Side-chain swaps in a nanobody against a bacterial DUF2889 protein

The target is a bacterial DUF2889 domain-containing protein, or possibly one domain of it: MTKILERNVNVKIFDDRGPSLRVQGSLLDVEHSFHLELIVEVETGRILRACAEMIKRPYPTLCPPALKNVARLEGEVIGRGINRRIAELLGGASGCVHLVEVAQSAVRFTATYLIDRRTGMSEEGLSGLSEHEHRRRWLPLLKNTCHVFRVEEKEHASVPERSSPEEPRPPHV

The binder is a 115-residue nanobody that starts as: QLQLVESGGGLVQAGGSMRLSCAASRNIYYYIMGWHRQAPGKQRELVAKIWTRYSEYADSVKGRFTISRDNTKNTVYLQMNSLKVEDTAVYYCAAERFFTGVIYWGQGTQVTVSS

Co-folded model of the target and the binder:
């Protein structure tokens, strides 16, 4: 008999073309139902509001205290380093790894959308460009964000050796 | 159900000041709080809204109006300075629930600015 375990992480961005975005993240599995909402200033990427609730959690009275850390995201700027900052603020012994997961998912999608909102990239579409021409146009903004936009920079003497020690797994994962 | 009760409206001379209050029947932590207004014959418009520490204002009131909240009293304020005749309207308190987006409205309070 096959046992099926499923987790859904969903992110929605509501953009009324005003100065801020409403970003909603949710995490749903057999043990968890979490809602997260961010209000994000478009011009700066600053988180104006961060709020979350645990509708379902494995420890009804012991899990909710981690929610007080969510407000610490307020004032943080979506940009380089935000995912590490989220892990510092919401994770560790005083936090919740599932709050980290949904918050990081929300800011990753928001970061991508902020680029689009500032440039109009998706509204332009391909507009008769080949995919190579489209890549070339957007490469300066999207450099090294995925395989399509990968750029490798080498000096004469450098030999890049990709040594990536396996990350330790949490004992309860 | 969240209930909102506005107070502090009335008659004021142009150039004067007035402070509106909005008392909520329960904890407002999960709400974006705001003030809207509707002048006779016009559509209701946003005046100001406040998240935790950050606020947003309509261009017509920037520098004259200040929104604030007191979480211990579940109350939101609108301080209105340098009032103009065109600020005459019914002012409504609004609370928007996080995530669901449900909006609760107060009954409104009249502000009349005479020249």
């Amino acid at each position: 008999m096959t046992k099926i375990l499923e987790r859904n992480v969903n992110v929605k961005i509501f953009d009324d073309r005003g100065p801020s975005l409403r970003v909603q993240g949710s995490l749903l599995d057999v043990e968890h139902s979490f809602h997260l909402e961010l209000i994000v200033e478009v011009e700066t990427g600053r988180i104006l509001r961060a709020c979350a609730e645990m509708i379902k959690r494995p420890y009804p009275t012991l899990c909710p205290p981690a929610l007080k850390n969510v407000a610490r995201l307020e004032g943080e700027v979506i940009g380089r380093g935000i995912n590490r900052r989220i892990a510092e603020l919401l994770g560790g012994a005083s936090g919740c790894v599932h709050l980290v997961e949904v918050a990081q998912s929300a800011v990753r999608f928001t970061a991508t959308y902020l680029i689009d909102r500032r440039t109009g990239m998706s509204e332009e579409g391909l507009s008769g460009l080949s995919e190579h021409e489209h890549r070339r146009r957007w490469l300066p903004l999207l450099k090294n964000t995925c395989h399509v936009f990968r750029v490798e920079e080498k000096e004469h003497a450098s030999v890049p050796e990709r040594s990536s020690p396996e990350e330790p797994r949490p004992p309860h994962v | 159900q969240l209930q909102l009760v506005e107070s502090g409206g009335g008659l004021v001379q142009a150039g004067g000041s007035m402070r509106l209050s909005c008392a909520a029947s329960r904890n407002i932590y999960y709400y974006i709080m705001g003030w809207h207004r509707q002048a006779p014959g016009k559509q209701r418009e946003l005046v100001a809204k406040i998240w935790t520490r950050y606020s947003e204002y309509a261009d017509s009131v920037k520098g004259r109006f200040t929104i604030s909240r007191d979480n211990t009293k579940n109350t939101v304020y609108l301080q209105m300075n340098s009032l103009k005749v065109e600020d005459t309207a019914v002012y409504y308190c609004a609370a928007e629930r996080f995530f669901t987006g449900v909006i609760y409205w107060g009954q409104g309070t009249q502000v009349t600015v005479s020249s």

The site lies mostly on strands, where the target's hydrophobic Ile39, Leu48 and Cys51 sit among the charged Arg22, Glu37, Arg49 and Glu53. Target loops add Pro19, Glu74 and Gly75. No binder here has been made or assayed; all structures and binding effects are predictions.

Numbering runs sequentially along each chain rather than following an antibody scheme. Each variant is built on and compared with the incumbent, the best design so far. Below, residues are the binder's unless assigned to the target.

1. What would you expect from applying Arg53Gln/Glu96Asp/Phe98Leu to the starting design? Expect stronger binding, which makes this variant the incumbent. In CDR3, the shorter Asp96 keeps the salt bridge to target Arg22. Leu98 covers less of the target than phenylalanine does, while neighboring Phe99 gains packing on target Glu37 and Cys51, and Arg97 loses its salt bridge to target Glu53. Position 53 in CDR2 only grazes the target either way. CDR3 may fit better, but no single swap can be credited.

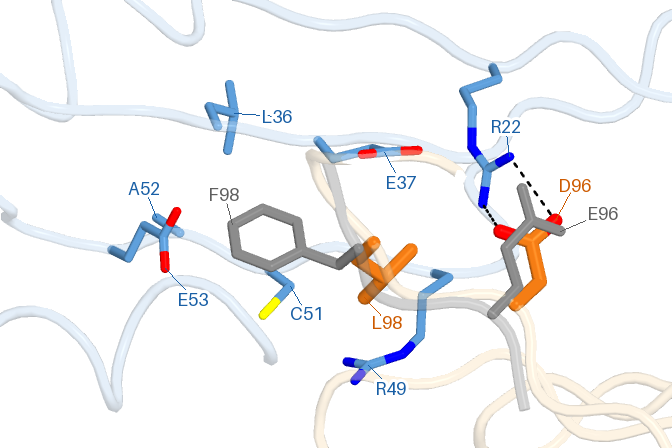
Phe98Leu and Glu96Asp near target Arg22, Glu37 and Cys51, with old side chains gray, new ones orange and target residues blue. Here and below, any dashes link polar atoms that lie close in one sampled model; some don't hold up in repeat predictions, and the text doesn't count them.

2. Does the nanobody bind better with Tyr30Gln/Tyr54Val/Arg97Lys? No, it is predicted to bind far worse. In the incumbent, Tyr30 of CDR1 rests on target Cys51, Tyr54 of CDR2 lies against target Arg46, Leu48 and Gly75, and Arg97 is peripheral. The variant cannot be placed reliably on the target, and the three effects cannot be separated.

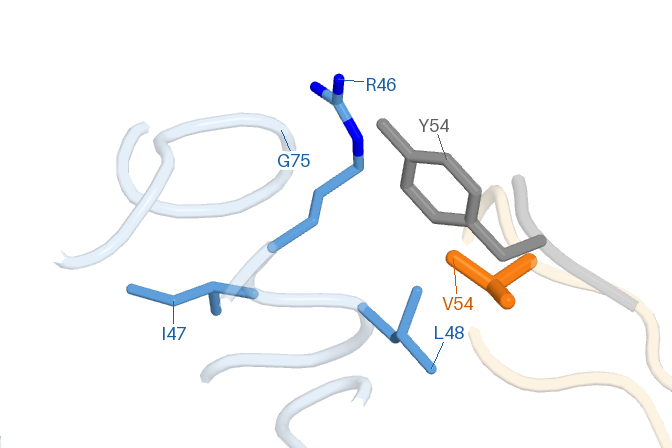
Tyr54Val, overlaid on the incumbent's pose, beside target Arg46, Leu48 and Gly75.

3. How would Glu56Asn change the interaction? It would greatly weaken it, according to the prediction. Glu56 in CDR2 sits against target Pro19, and with the shorter, neutral asparagine no dependable binding arrangement emerges. Reach or charge may matter, though this modest contact hardly explains so large a loss.

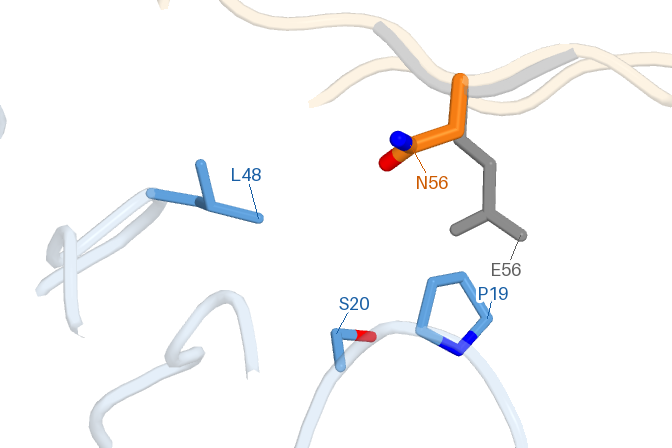
Glu56Asn, superimposed on the incumbent, near target Pro19, Ser20 and Leu48.

4. Is Glu56Arg enhancing, neutral or detrimental for affinity? Strongly detrimental, as modelled. Arginine is long enough to offer target Pro19 a packing surface, but it reverses the charge, and the complex again becomes uncertain. Together with the asparagine result, this suggests a need for glutamate's charge or particular shape.

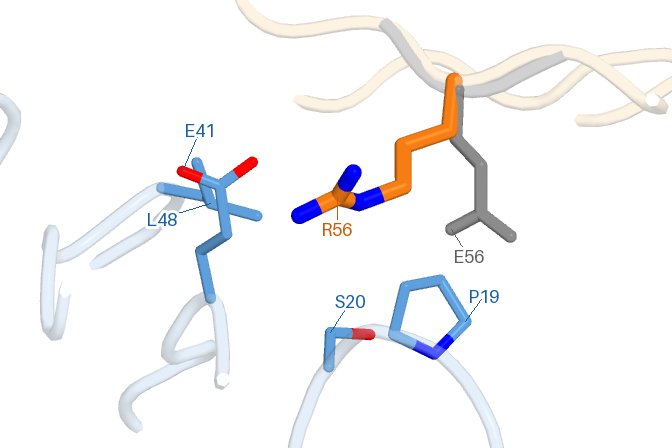
Glu56Arg, overlaid on the incumbent's pose, with target Pro19, Glu41 and Leu48.

5. What should happen with Tyr30His/Ile32Leu/Leu98Phe? Expect weaker binding. His30 gives up the tyrosine's contact with target Cys51, and position 32 loses hold of target Ile39. With phenylalanine back at 98, Arg97 regains its salt bridge, while Phe99 stops packing against target Glu37 and Cys51. Looser CDR1 packing or the reversal of the earlier CDR3 rearrangement could be responsible.

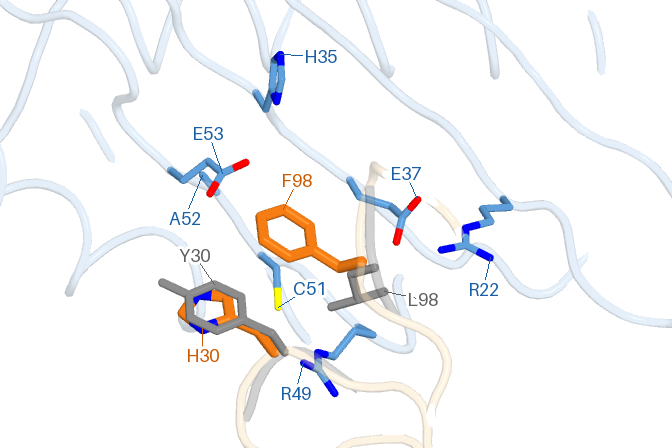
Leu98Phe and Tyr30His among target Glu37, Arg49, Cys51 and Glu53.

6. Does Asp96Ser improve binding? No, predicted binding is much worse. Aspartate pairs with target Arg22, as glutamate does in the starting design, whereas serine has no charge to offer and leaves the binder's placement in doubt. Because the swap comes alone, it points to that salt bridge as an anchor.

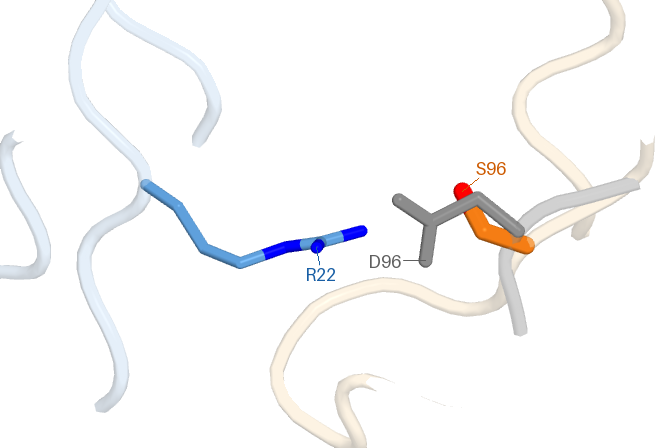
Asp96Ser, superimposed on the incumbent, opposite target Arg22.

7. How would Gln53Arg/Asp96Leu/Arg97His affect the interaction? It is predicted to weaken it sharply. Gln53 and Arg97 only brush the target in the incumbent, but Asp96 supplies the charge that meets target Arg22. No trustworthy structure results. Replacing that acid with a hydrocarbon is the likeliest cause, given the serine result, although the other swaps may contribute.

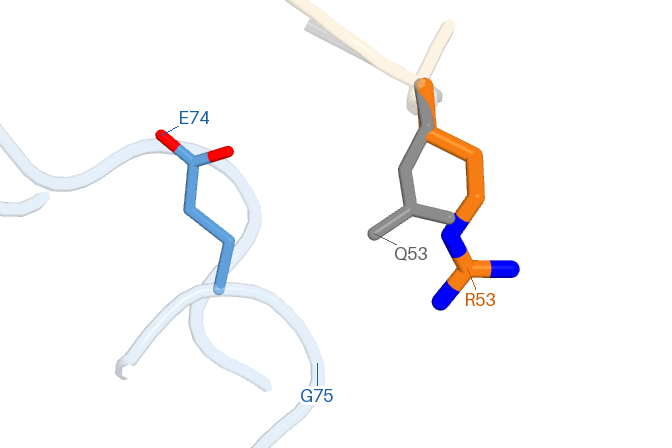
Gln53Arg, overlaid on the incumbent's pose, near target Glu74 and Gly75.

8. How would you classify Tyr30Phe/Ile32Tyr/Phe99Ile: enhancing, neutral or detrimental? Detrimental, with a large computed loss. The incumbent's Phe99 spreads over target His35, Leu36, Glu37, Cys51, Ala52 and Glu53, and makes backbone hydrogen bonds to target Gln24 and Glu37. Branched isoleucine may be a poor substitute for that flat ring. However, Tyr32 also adds bulk near target Ile39, position 30 loses a hydroxyl, and there is no reliable complex to inspect.

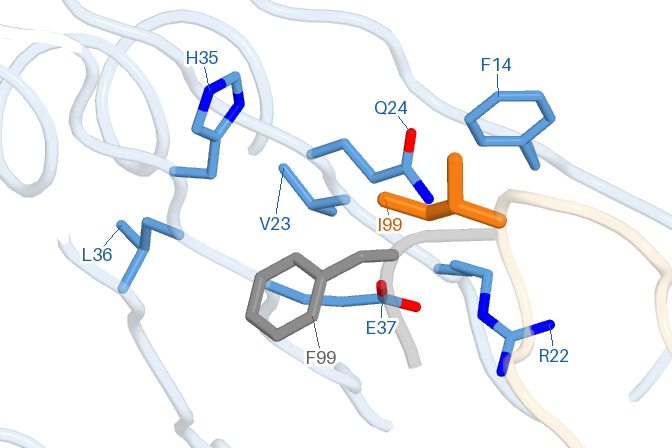
Phe99Ile, superimposed on the incumbent, with target Gln24, His35, Leu36 and Glu37.

9. What would you expect of Tyr29Trp/Tyr54Arg/Phe99Ile? Expect much weaker binding. Tyr29 normally touches target Cys51 and has a backbone hydrogen bond with target Arg49. The variant enlarges that residue, puts a positive charge near target Arg46 and again removes the Phe99 ring. Any of these might explain why it finds no convincing fit.

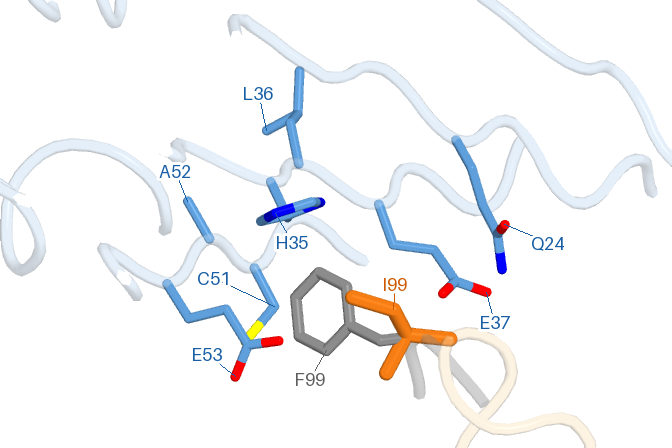
Phe99Ile, overlaid on the incumbent's pose, with target His35, Glu37, Cys51 and Glu53.

10. Is binding better with Tyr30His/Leu98His/Phe99Arg? No, it is computed to be far worse. All three original side chains gather around target Cys51, and all three replacements are more polar. Losing this largely hydrophobic cover is a plausible cause, though the new contacts cannot be established.

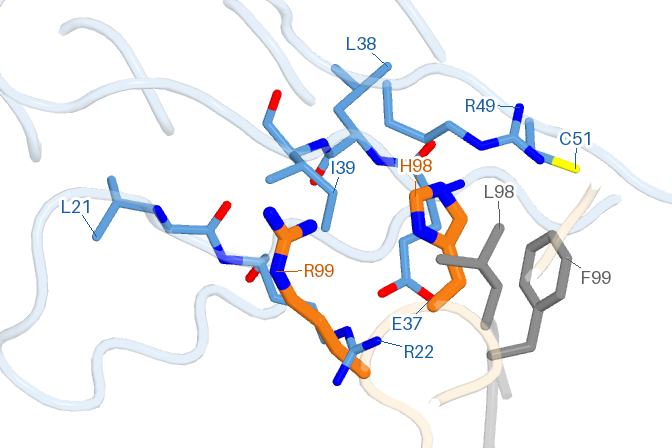
Phe99Arg and Leu98His, superimposed on the incumbent, near target Arg22, Glu37, Ile39 and Cys51.

11. What would Tyr29His/Tyr30Phe/Asp96Asn do to the interaction? It would weaken it severely, as modelled. Asparagine has roughly aspartate's shape but cannot form a salt bridge with target Arg22, so the loss fits the other neutral replacements at 96. The binding geometry is unresolved, and changing both tyrosines over target Cys51 may add to the damage.

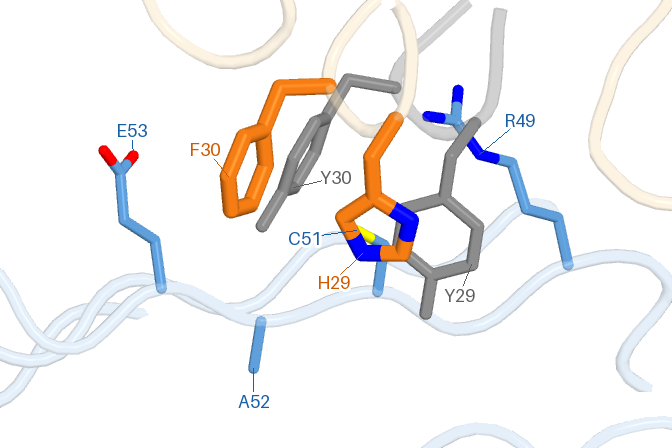
Tyr30Phe and Tyr29His beside target Arg49, Cys51, Ala52 and Glu53.

12. Would you call Thr52Tyr enhancing, neutral or detrimental? Highly detrimental to predicted affinity. Thr52 in CDR2 nestles against target Glu74 and hydrogen-bonds to it. Tyrosine also has a hydroxyl, but carries it at the far end of a bulky ring, and the variant has no credible docked position. The space probably suits a small side chain.

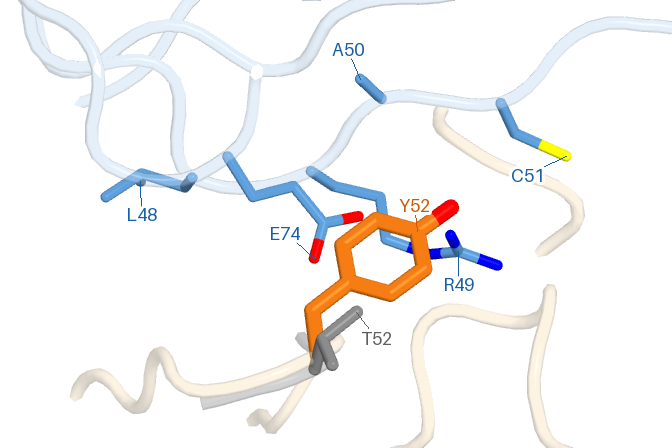
Thr52Tyr, overlaid on the incumbent's pose, near target Leu48, Arg49 and Glu74.

13. What would you expect if Ile32Leu/Trp51Tyr/Val102Glu were applied? Expect stronger binding, and all three swaps pass into the new incumbent. Leu32 keeps the contact with target Ile39, and Tyr51 meets target Ile39, Leu48 and Arg49 as tryptophan does. Position 102 makes no lasting contact before or after, and Leu98 lets go of target Arg49. These contacts do not explain the gain.

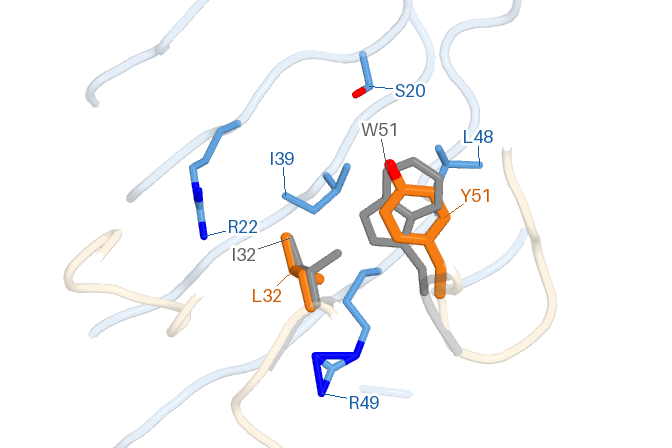
Trp51Tyr and Ile32Leu with target Ile39, Leu48 and Arg49.

14. Does the nanobody bind better with Tyr51Phe/Leu98Ile/Phe99Ile? No, the prediction is far worse. The swaps remove a hydroxyl at 51, move a branch point beside target Glu37 and Cys51, and take away the ring at 99, leaving no well-defined complex. Every variant with Ile99 fares badly, which casts suspicion on it, though it never appears alone.

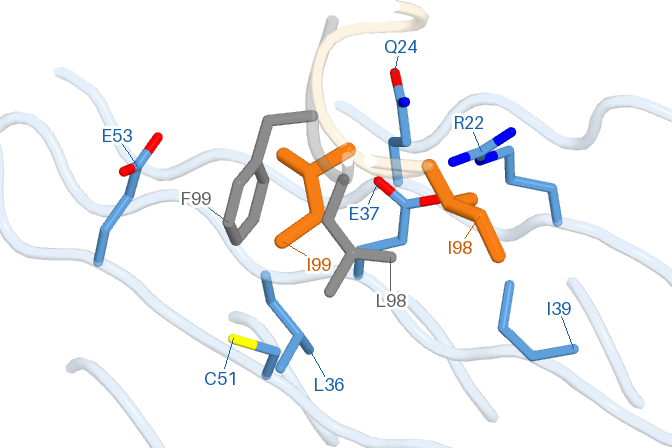
Phe99Ile and Leu98Ile, superimposed on the incumbent, near target Gln24, Glu37 and Cys51.

15. How would Arg97Glu change the interaction? It likely wouldn't, as computed binding is about the same, and the incumbent stays. Arginine only skims target Arg22 and Glu53, and glutamate skims just the former. Tolerance of a charge reversal suggests that this side chain contributes little, unlike its neighbor Asp96.

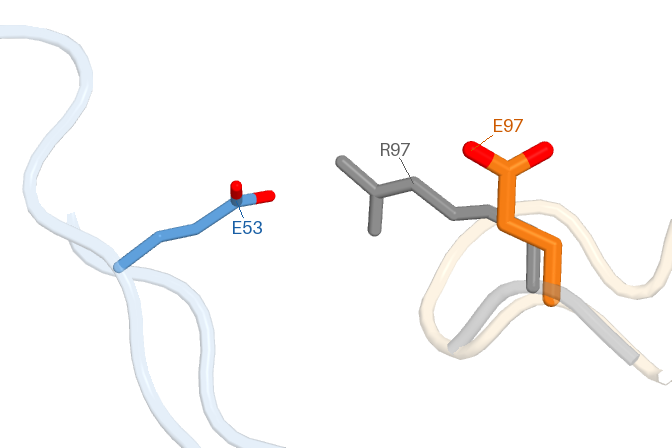
Arg97Glu near target Glu53.

16. Is the effect of Tyr54Gly enhancing, neutral or detrimental? Enhancing, by prediction, and this variant becomes the incumbent. The tyrosine's contacts with target Arg46, Leu48 and Gly75 disappear, but Thr52 and Gln53 now form backbone-to-backbone hydrogen bonds with target Leu48, and Gln53 also leans on it. Glycine's small size and flexibility may let CDR2 settle against the strand. The valine and arginine tried earlier, both alongside other swaps, would not offer that freedom.

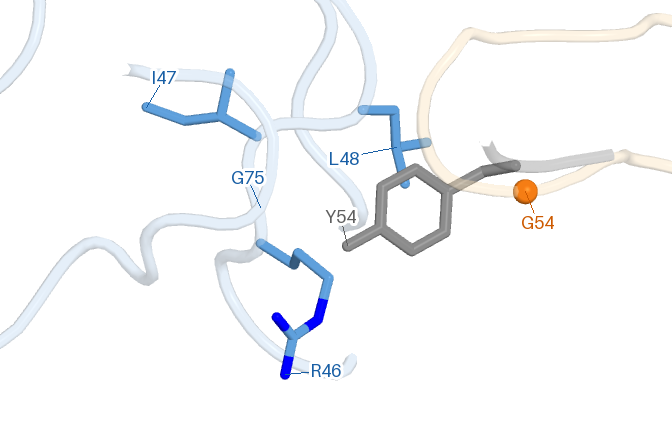
Tyr54Gly beside target Arg46, Ile47, Leu48 and Gly75.

17. What should follow from Phe99Lys? Expect far weaker binding. Lysine might seem a good partner for target Glu37 and Glu53, yet the variant cannot be positioned with any certainty. This lone swap suggests that the surface around target His35, Leu36 and Cys51 rewards a broad nonpolar ring more than a complementary charge.

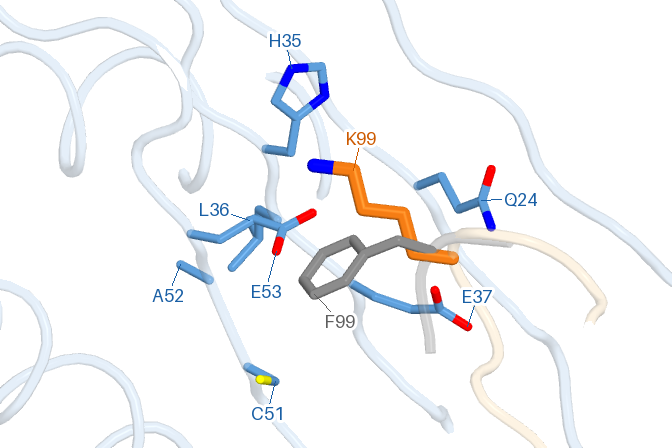
Phe99Lys, overlaid on the incumbent's pose, among target His35, Glu37, Cys51 and Glu53.

18. Does Leu32Ile/Gln53Lys/Ser55Gly make a better binder? No, modelled binding is worse. Ile32 still reaches target Ile39, and position 55 has no stable contact either way. Lys53 keeps the backbone bond to target Leu48 but loses glutamine's contact with target Gly75. That loss, or too much flexibility from adjacent glycines, may account for the decline.

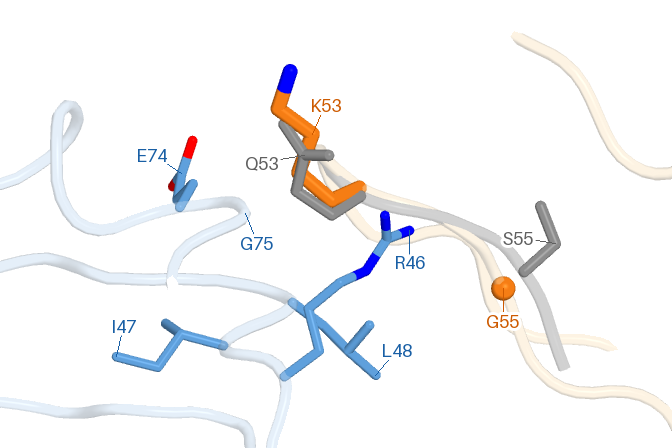
Gln53Lys and Ser55Gly near target Leu48, Glu74 and Gly75.

The best design overall is variant 16, which carries Ile32Leu/Trp51Tyr/Arg53Gln/Tyr54Gly/Glu96Asp/Phe98Leu/Val102Glu. Its interface is confidently modelled, and it is predicted to bind far better than the starting design.

Its sequence is: QLQLVESGGGLVQAGGSMRLSCAASRNIYYYLMGWHRQAPGKQRELVAKIYTQGSEYADSVKGRFTISRDNTKNTVYLQMNSLKVEDTAVYYCAADRLFTGEIYWGQGTQVTVSS

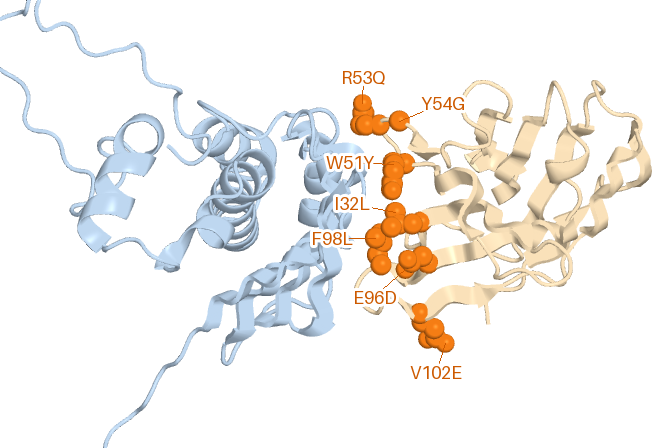
The final complex, with the target pale blue, the binder pale orange and side chains that differ from the start as orange spheres.

Against this target, the predictions favor a CDR3 with an acid at 96 to pair with target Arg22 and phenylalanine at 99 to lie across the strands. Leucine fits at 98. Position 97 appears permissive, even though Arg97 forms a salt bridge with target Glu53 in the final model.

In CDR2, they favor a small hydrogen-bonding threonine at 52 facing target Glu74, glutamate at 56 beside target Pro19, and glycine at 54, which seems to let Thr52 and Gln53 pair with the backbone of target Leu48. Tyr29 and Tyr30 cover target Cys51, while Leu32 and Tyr51 cover target Ile39, although the evidence for these aromatic and hydrophobic choices comes only from combined swaps.

The predictions argue against neutralizing position 96, replacing the ring at 99 with a positive or, probably, a branched side chain, putting a bulky ring at 52, or exchanging Glu56 for asparagine or arginine.